# Walking a three-helix minibinder through its substitutions on a DUF5329 protein

The target is a DUF5329 domain-containing protein from Aquitalea; the sequence shown may be one domain of it. The binder is a helical minibinder of 91 residues.

Target sequence: MSGDTMQKYGAALLLLVVQQALAMPTGVAGQEIQFLLDKIASSQCRFERSGSWYDAPTAVDHLKMKLDKAGDQVRSADDFIQGVASKSYLSGKPYHLACPGAPVQESALWLRAALKQYRQKH

Starting binder sequence: LREQLEKLLKEKMELSERKKLALEKKPGHFEKIMAKAFREKDEIKADFAGKLDGFKSVEELEDAINFYADLVLLSAESKLKKAHKKEKAAQ

Predicted structure:
Amino acid sequence: MSGDTMQKYGAALLLLVVQQALAMPTGVAGQEIQFLLDKIASSQCRFERSGSWYDAPTAVDHLKMKLDKAGDQVRSADDFIQGVASKSYLSGKPYHLACPGAPVQESALWLRAALKQYRQKH
Amino acid sequence: LREQLEKLLKEKMELSERKKLALEKKPGHFEKIMAKAFREKDEIKADFAGKLDGFKSVEELEDAINFYADLVLLSAESKLKKAHKKEKAAQ
């Protein structure tokens, strides 16, 4: 009984993701945001939000959910960092990350540095 | 652990209510839409209360509540801006 319930809700979740796949910005903004998400996904960093620490795949999923809800408000990678990836909307607390061999820092600073380097090469 | 989680849930719901009331007092269409979206979180409060055994720490519950609230508020803001664009285009 629980296995059938889990599959039923899982199928509904997949349908929602497909319908919401069009929320990504197009063009340069979409390319840069995808780069930032890929940078997070391929990192060995741990990601902090509201006192809890997450691995990279989980952090990416959380940011994709926020990006989808923000919709047309995100028109650039800069908007993505400032409005989605930098802090909680409700509490105002900044997000943090810690990568191997480096001190804890705000996620926004790490992402802005990555975006700057990406733009210098493209 | 369960008693700490119940206390945190109560504290976060009280904080959410205070923010909702502050939004309702602000003049403007935007603030009223946001306050309405925040009030519709009563189902969320019941859902979190029923799932307390799934959280391993107070910080985990606090994060889940804050993250869900962020999703609701971001969605409400997006819908408001779309409605304003549609109204301006119709004029």

Everything below, structures and outcomes alike, is computed from predicted complexes judged at their interface, not measured in a laboratory.

The target site combines several surfaces. One helix supplies H62, M65, K66, K69 and A70, and the loop after it supplies G71, D72, Q73 and R75. Strand residues R49, S52 and Y54 lie beside S50, a second loop runs from S88 to Y95, and an N-terminal helix offers T5, K8, Y9 and L13. The site is rich in positive charge but also has greasy and aromatic patches.

The starting binder meets it mostly through helix 3. Binder D63 forms a salt bridge with target R49 and a hydrogen bond to Y54. Binder D70 hydrogen-bonds to S88 and to the backbone of Y89 and L90. Between and beyond them, F67, L71 and L74 cover the target helix, while L73 packs against Y89 and L90.

## D63E/S78D

D63E/S78D likely makes the binder, relative to the current lead (here the starting design), a looser binder. D63 holds R49 and Y54, while S78 only grazes the target from K69 to Q73. The new design has no reliably predicted placement, so its own contacts cannot be read. Glutamate keeps the negative charge but is longer, which may not suit the space beside R49. S78D changes too, so the blame is shared, and the starting design remains the lead.

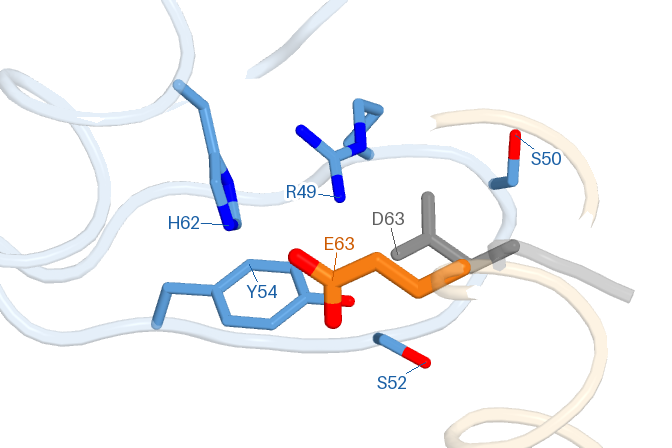
D63E laid onto the earlier pose, near target R49, S50, S52, Y54 and H62, with the old side chain gray, the new one orange and the target blue. In every panel, a dashed line is a polar contact in that particular model; a bond that most other predictions lack is treated as absent in the text.

## K19L/F38I

The K19L/F38I mutant should bind the target less avidly than the current lead, by prediction. K19, on helix 1, lightly touches target L90, and F38, on helix 2, has no steady target contact. The model finds no dependable pose for the new pair. Leucine removes a positive charge, but with so little contact at either position, the interface does not explain the drop. The lead is unchanged.

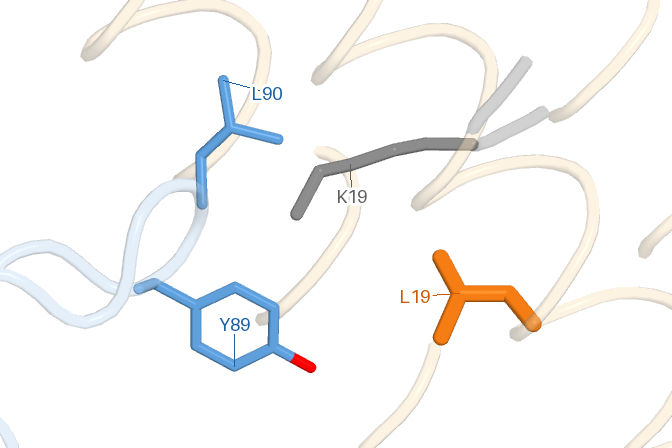
K19L laid onto the earlier pose, near target Y89 and L90.

## E60I

The predicted affinity conferred by E60I trails that of the current lead. E60 sits on helix 3 and merely brushes target S52. With isoleucine there, the complex is no longer placed with confidence. The substitution trades a charged side chain for a greasy one beside a small polar residue, a plausible mismatch. As a single substitution, it carries the result alone, and it is not kept.

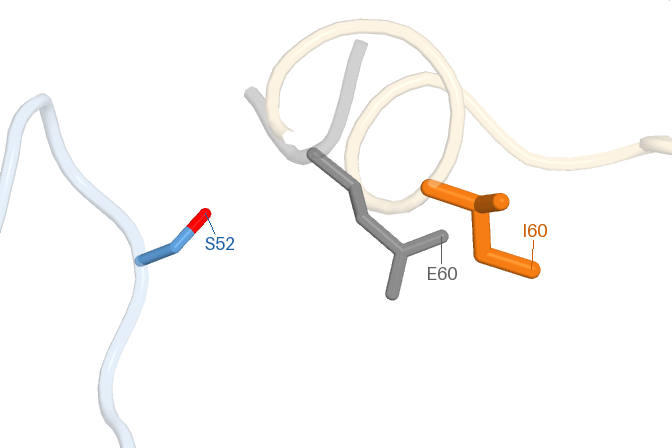
E60I laid onto the earlier pose, near target S52.

## L74A/S78N

L74A/S78N likely makes the binder looser than the current lead, according to the model. L74 packs against K66 and K69 on the target helix; S78, one turn further along, has only slight contact. The predicted placement becomes unreliable. Alanine is much smaller than leucine and probably leaves some of that surface uncovered, though S78N may contribute as well. The lead stays as it was.

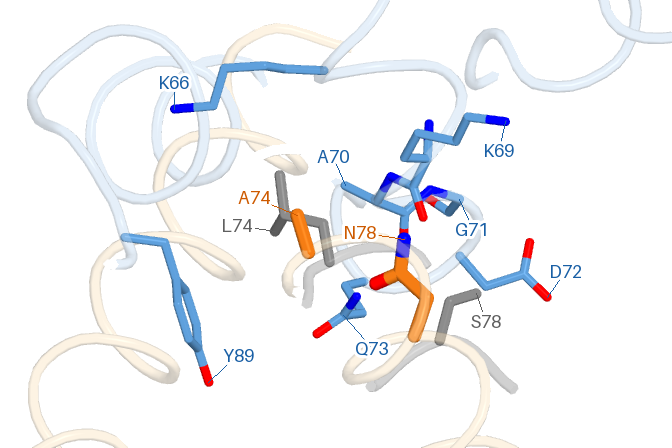
L74A and S78N laid onto the earlier pose, near target K66, K69, A70, G71, D72, Q73 and Y89.

## D63N/D70N

The D63N/D70N mutant is expected to bind the target less avidly than the current lead. Both aspartates work hard in the lead: D63 pairs with R49 and bonds to Y54, and D70 bonds to S88 and the backbone of Y89 and L90. The new design cannot be placed confidently. Asparagine is similar in size but uncharged, so it cannot form the salt bridge to R49. The two effects are not separated, and neither substitution is carried forward.

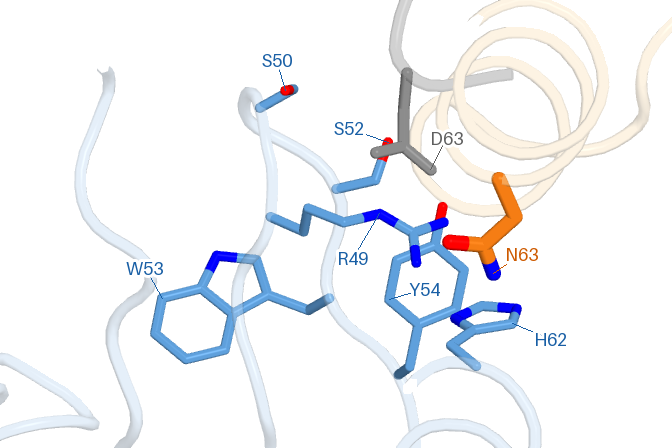
D63N laid onto the earlier pose, near target R49, S50, S52, W53, Y54 and H62.

## K20I

The modelled affinity conferred by K20I trails that of the current lead. K20 lies on helix 1 and has no steady contact with the target, and the isoleucine version has no trustworthy pose. Nothing at the interface accounts for the loss. It is a useful reminder that a residue away from the target can still matter to a prediction. K20 stays.

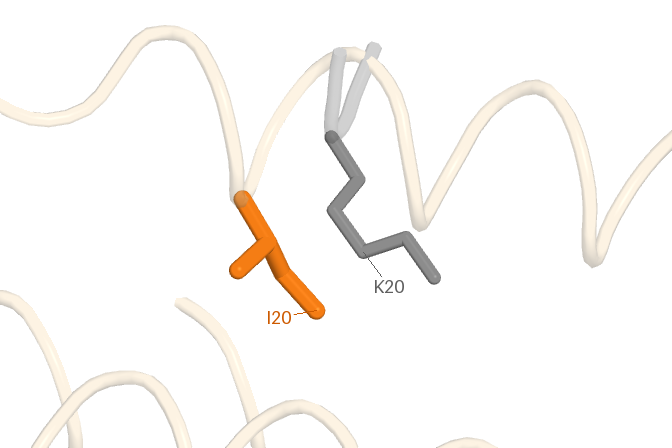
K20I laid onto the earlier pose, with no target residue close enough to be drawn.

## S78L

S78L likely makes the binder a looser one than the current lead, again by prediction. S78 skims target K69, A70, G71, D72 and Q73. Leucine is larger and greasy, and the model no longer settles on a pose. That stretch includes charged and polar residues, which may offer leucine little. Here the substitution stands alone, so the result belongs to it, and serine is retained.

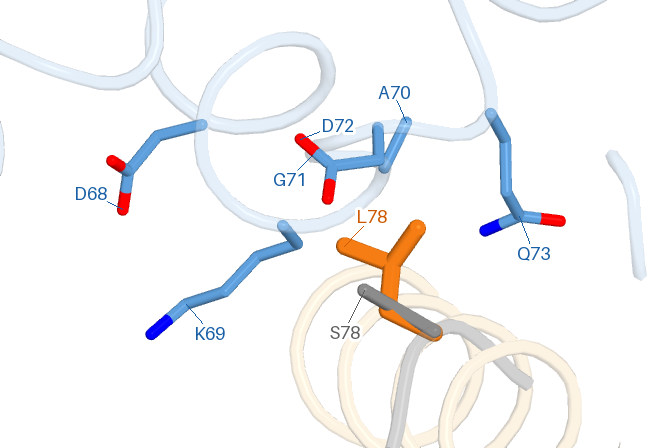
S78L laid onto the earlier pose, near target D68, K69, A70, G71, D72 and Q73.

## N66H/S78Y

The N66H/S78Y mutant should, on the computed evidence, bind the target less avidly than the current lead. N66 lightly touches S50 and L90, and S78 again skims the stretch from K69 to Q73. Both replacements are bulkier, and the complex loses its confident placement. Crowding is a reasonable guess, but the pair does not show which position is responsible. The starting design is still the lead.

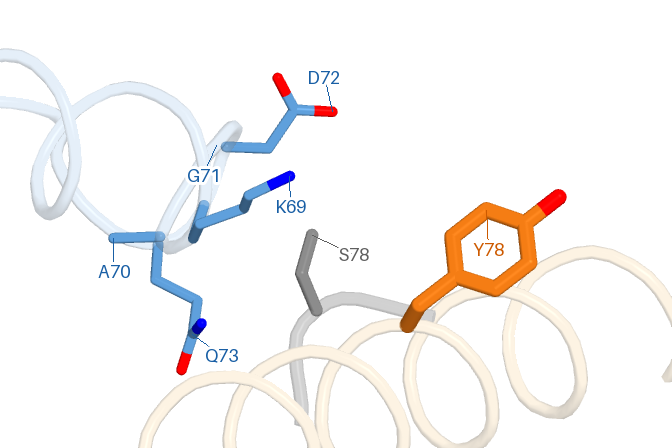
S78Y laid onto the earlier pose, near target K69, A70, G71, D72 and Q73.

## P27Y/K86A

The predicted affinity conferred by P27Y/K86A far exceeds that of the current lead. Neither position has steady target contact before or after. The gains appear elsewhere: L15 now packs on L90, N66 hydrogen-bonds to S50, and S78 hydrogen-bonds to the backbone of A70. Why two distant substitutions bring these about is not clear from the contacts, nor is the share due to each. Both are carried forward in a new lead.

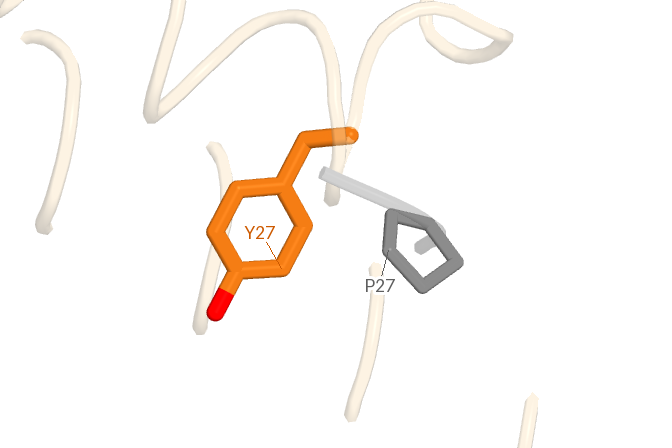
P27Y, with the old binder laid onto the new pose and no target residue close enough to be drawn.

## D63N/D70E

D63N/D70E likely makes the binder much looser than the current lead. In that lead, D63 has its salt bridge with R49 and hydrogen bonds to Y9 and Y54, while D70 forms a salt bridge with K66 besides its bonds to the Y89 loop. In the new design the binder shifts. N63 keeps only a hydrogen bond to R49 and packing on Y54; E70 still bonds to S88 and the Y89 backbone but loses K66 and the L90 backbone bond. N66 also loses S50. Weaker charge pairing probably contributes, though the pair cannot be untangled. Both aspartates stay.

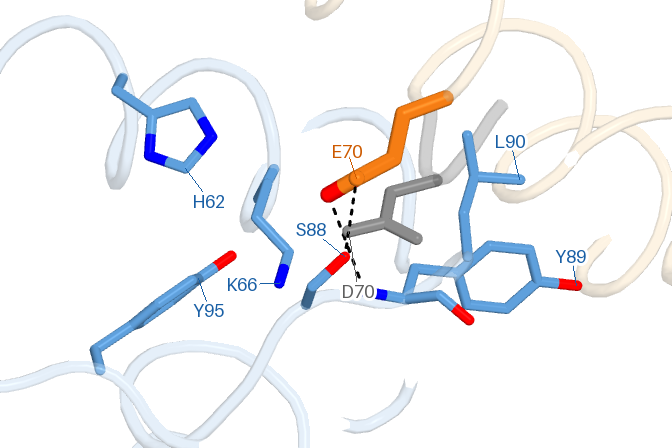
D70E near target H62, K66, S88, Y89, L90 and Y95.

## L15M/L71A

The L15M/L71A mutant should bind the target far less avidly than the current lead, by prediction. L15 packs on L90, and L71 covers L16, M65, K66 and K69. No confident pose survives the change. Methionine is still greasy, whereas alanine gives up much of leucine's bulk, so lost coverage at L71 is a likely part of the cause. It remains unproven without the single substitutions. The lead holds.

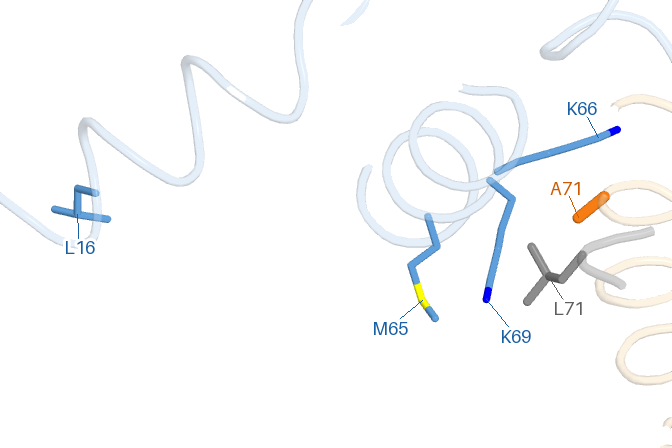
L71A near target L16, M65, K66 and K69.

## I65V/N66H

The computed affinity conferred by I65V/N66H falls far short of the current lead's. I65 only grazes L90, while N66 now holds a hydrogen bond to S50. The new complex is not placed reliably. Histidine is larger than asparagine and may not preserve that bond, but I65V, a modest trim, cannot be excluded as a contributor. Neither substitution is kept.

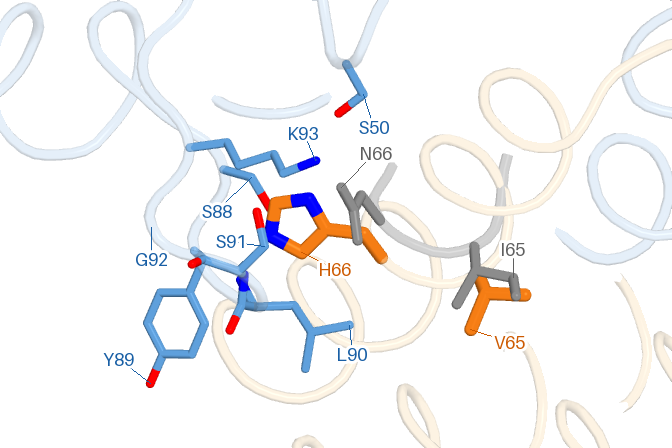
N66H and I65V laid onto the earlier pose, near target S50, S88, Y89, L90, S91, G92 and K93.

## S16A/A76V

S16A/A76V likely makes the binder tighter than the current lead. S16, on helix 1, has slight contact with L90, and so does the alanine that replaces it. Position 76, on helix 3, has no steady target contact with either residue. The contacts therefore do not explain the gain, and the two substitutions are not separated. Both join the lead.

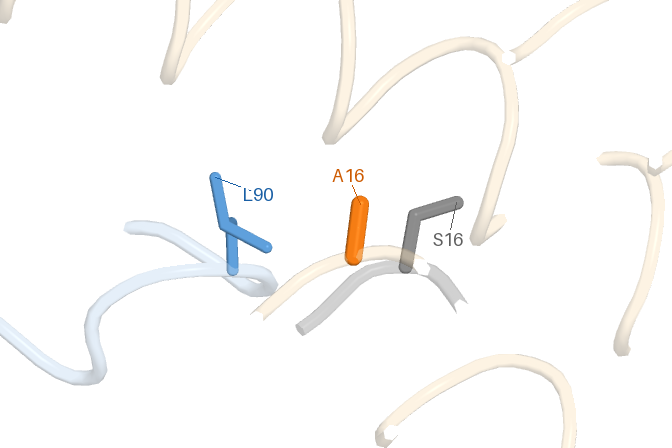
S16A near target L90.

## K41M

The K41M mutant should bind the target more avidly than the current lead, by prediction. Position 41, on helix 2, has no steady target contact with lysine or methionine. Elsewhere the contacts trade: Y68 now packs on Y9, while D63 loses its packing on Y54 and A69 its packing on L90. That mixed exchange does not settle the reason. The effect does belong to K41M alone, and M41 is carried forward.

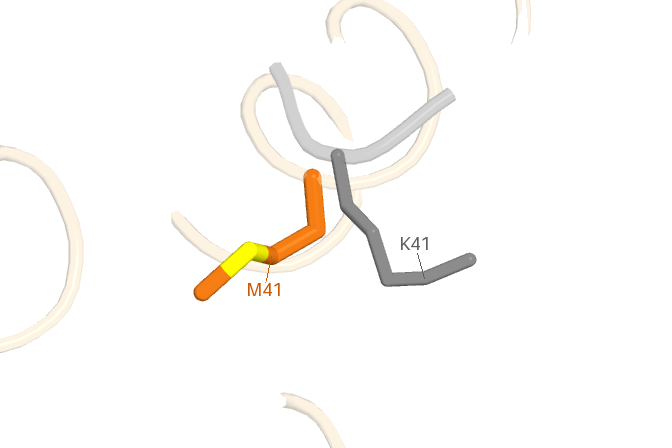
K41M, with no target residue close enough to be drawn.

## K19E/L71F

The predicted affinity conferred by K19E/L71F trails that of the current lead by a wide margin. K19 packs on L90; E19 instead packs on and hydrogen-bonds to Y89. F71 still covers M65, K66 and K69, just as L71 does. Nearby, however, F67 loses its packing on R49 and K66, and D63 loses S52 while gaining Y54. The larger aromatic ring at 71 may disturb its neighbors, but the reversed charge at 19 is an equal suspect. The lead is kept.

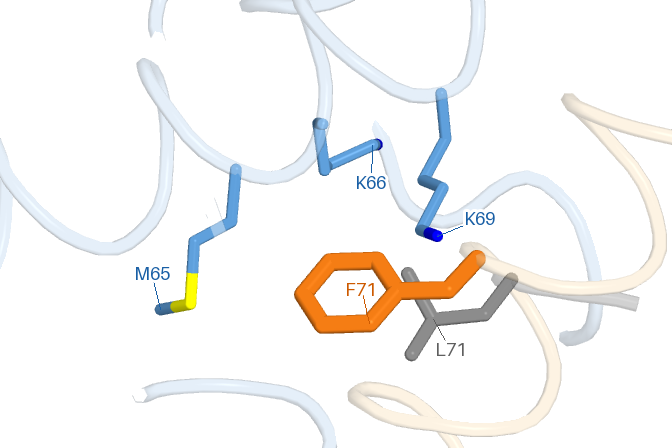
L71F near target M65, K66 and K69.

## K19R/E59T

K19R/E59T likely makes the binder neither tighter nor looser than the current lead. R19 keeps the packing on L90 and adds a hydrogen bond to that residue's backbone. T59 packs on G51, where E59 only brushes S50. Arginine preserves lysine's positive charge, which fits the unchanged outcome, yet the extra contacts bring no predicted gain. The lead stays in place.

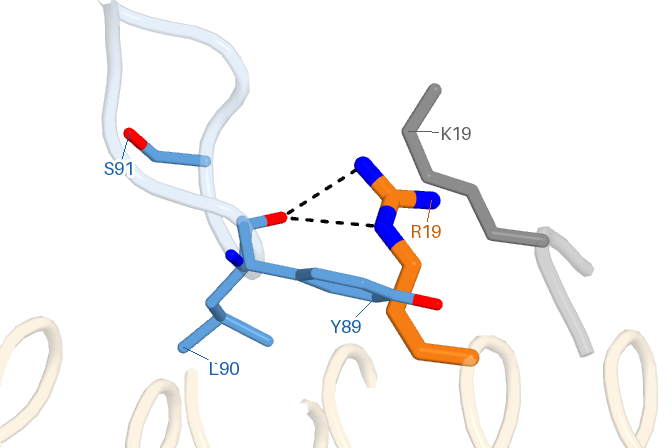
K19R near target Y89, L90 and S91.

## F55M

The F55M mutant should bind the target just as the current lead does, at least in the model. F55 packs on K8, and M55 has no steady contact. E60 also loses its salt bridge with K8, and Y68 its packing on Y9. In return, D63 packs on Y54 and the backbone of L74 hydrogen-bonds to Q73. These gains may offset the losses. With no predicted advantage, F55 is retained.

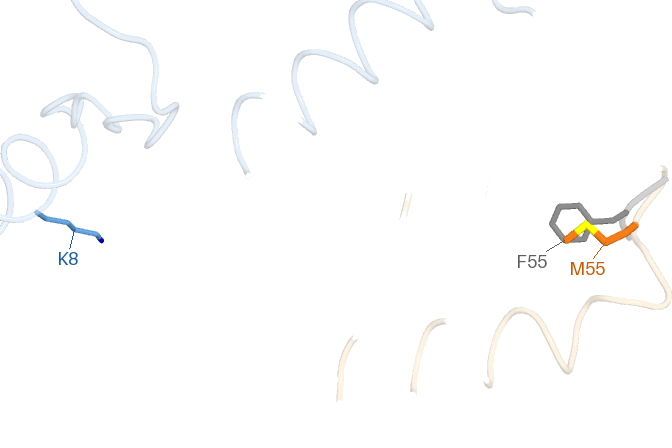
F55M near target K8.

## Y68W/E77A

The modelled affinity conferred by Y68W/E77A trails far behind that of the current lead. Y68 packs on Y9 and L13; W68 keeps Y9 but swaps L13 for L14. E77 packs on Q73 and Y89 and hydrogen-bonds to Y89, whereas A77 only grazes both. Alanine's side chain cannot make that hydrogen bond, a likely part of the loss, but the larger ring at 68 may matter too. Both original residues stay.

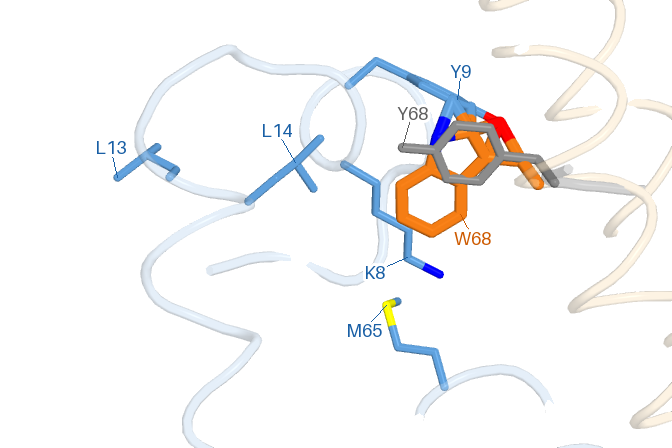
Y68W near target K8, Y9, L13, L14 and M65.

## D63L/N66Y

D63L/N66Y likely makes the binder much looser than the current lead. D63 forms the salt bridge with R49 and a hydrogen bond to Y54, and N66 bonds to S50. The new design has no dependable placement. Leucine has no charge to pair with R49, a probable cost, while the bulkier tyrosine may add to it. The lead is unchanged.

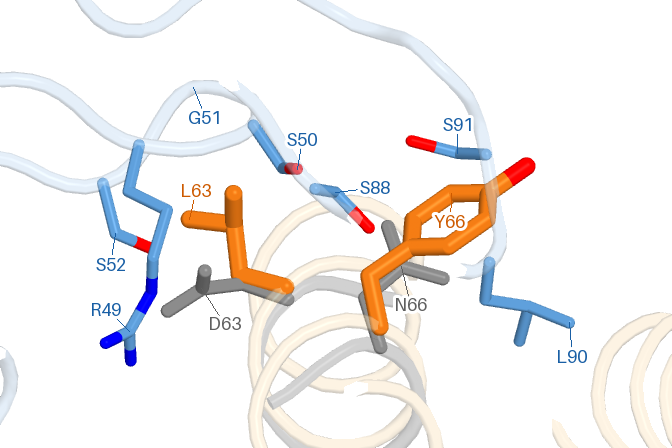
D63L and N66Y laid onto the earlier pose, near target R49, S50, G51, S52, S88, L90 and S91.

## The best design and what this target wants

The overall best is the K41M design, which also carries P27Y, K86A, S16A and A76V. It is predicted to be far better than the starting binder.

Final binder sequence: LREQLEKLLKEKMELAERKKLALEKKYGHFEKIMAKAFREMDEIKADFAGKLDGFKSVEELEDAINFYADLVLLSVESKLKKAHKAEKAAQ

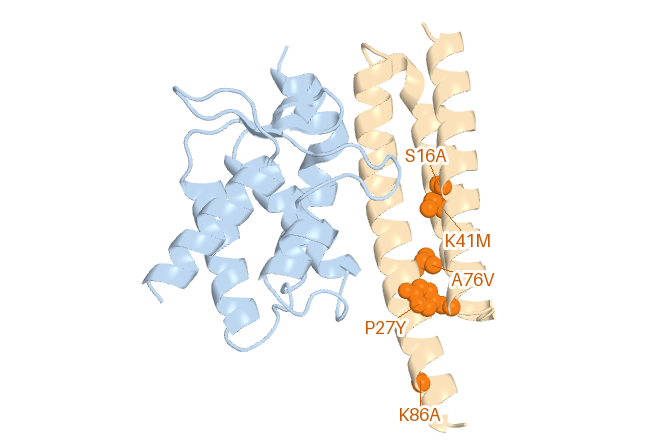
The whole final complex, with the target pale blue, the binder pale orange and the side chains that differ from the start as orange spheres.

The predictions favor a helix 3 that answers the target's positive charge with acids. Aspartate at 63 faces R49 and Y54, and glutamate, asparagine and leucine all fare worse there, though always alongside another substitution. Aspartate at 70 serves K66 and the S88 to L90 loop; its replacements were tested only together with D63N. E60 is best left acidic rather than greasy, and it pairs with K8 in the final design.

Between the acids, the target helix favors greasy cover from F67, L71 and L74. Shrinking L71 or L74 to alanine, or enlarging L71 to phenylalanine, goes with a loss, but never in isolation. Small polar residues appear to suit 66 and 78, which bond to S50 and the backbone of A70. Leucine at 78 is the clearest warning, because it was tried alone. E77 and Y68 also look worth keeping, with their separate roles unresolved.

At the edges, position 19 seems to tolerate either positive residue, and F55 can become methionine without a predicted cost. The substitutions that helped all lie where target contact is slight or absent, so the predictions favor keeping the central contacts and exploring around them. K20I shows that such positions are not automatically safe.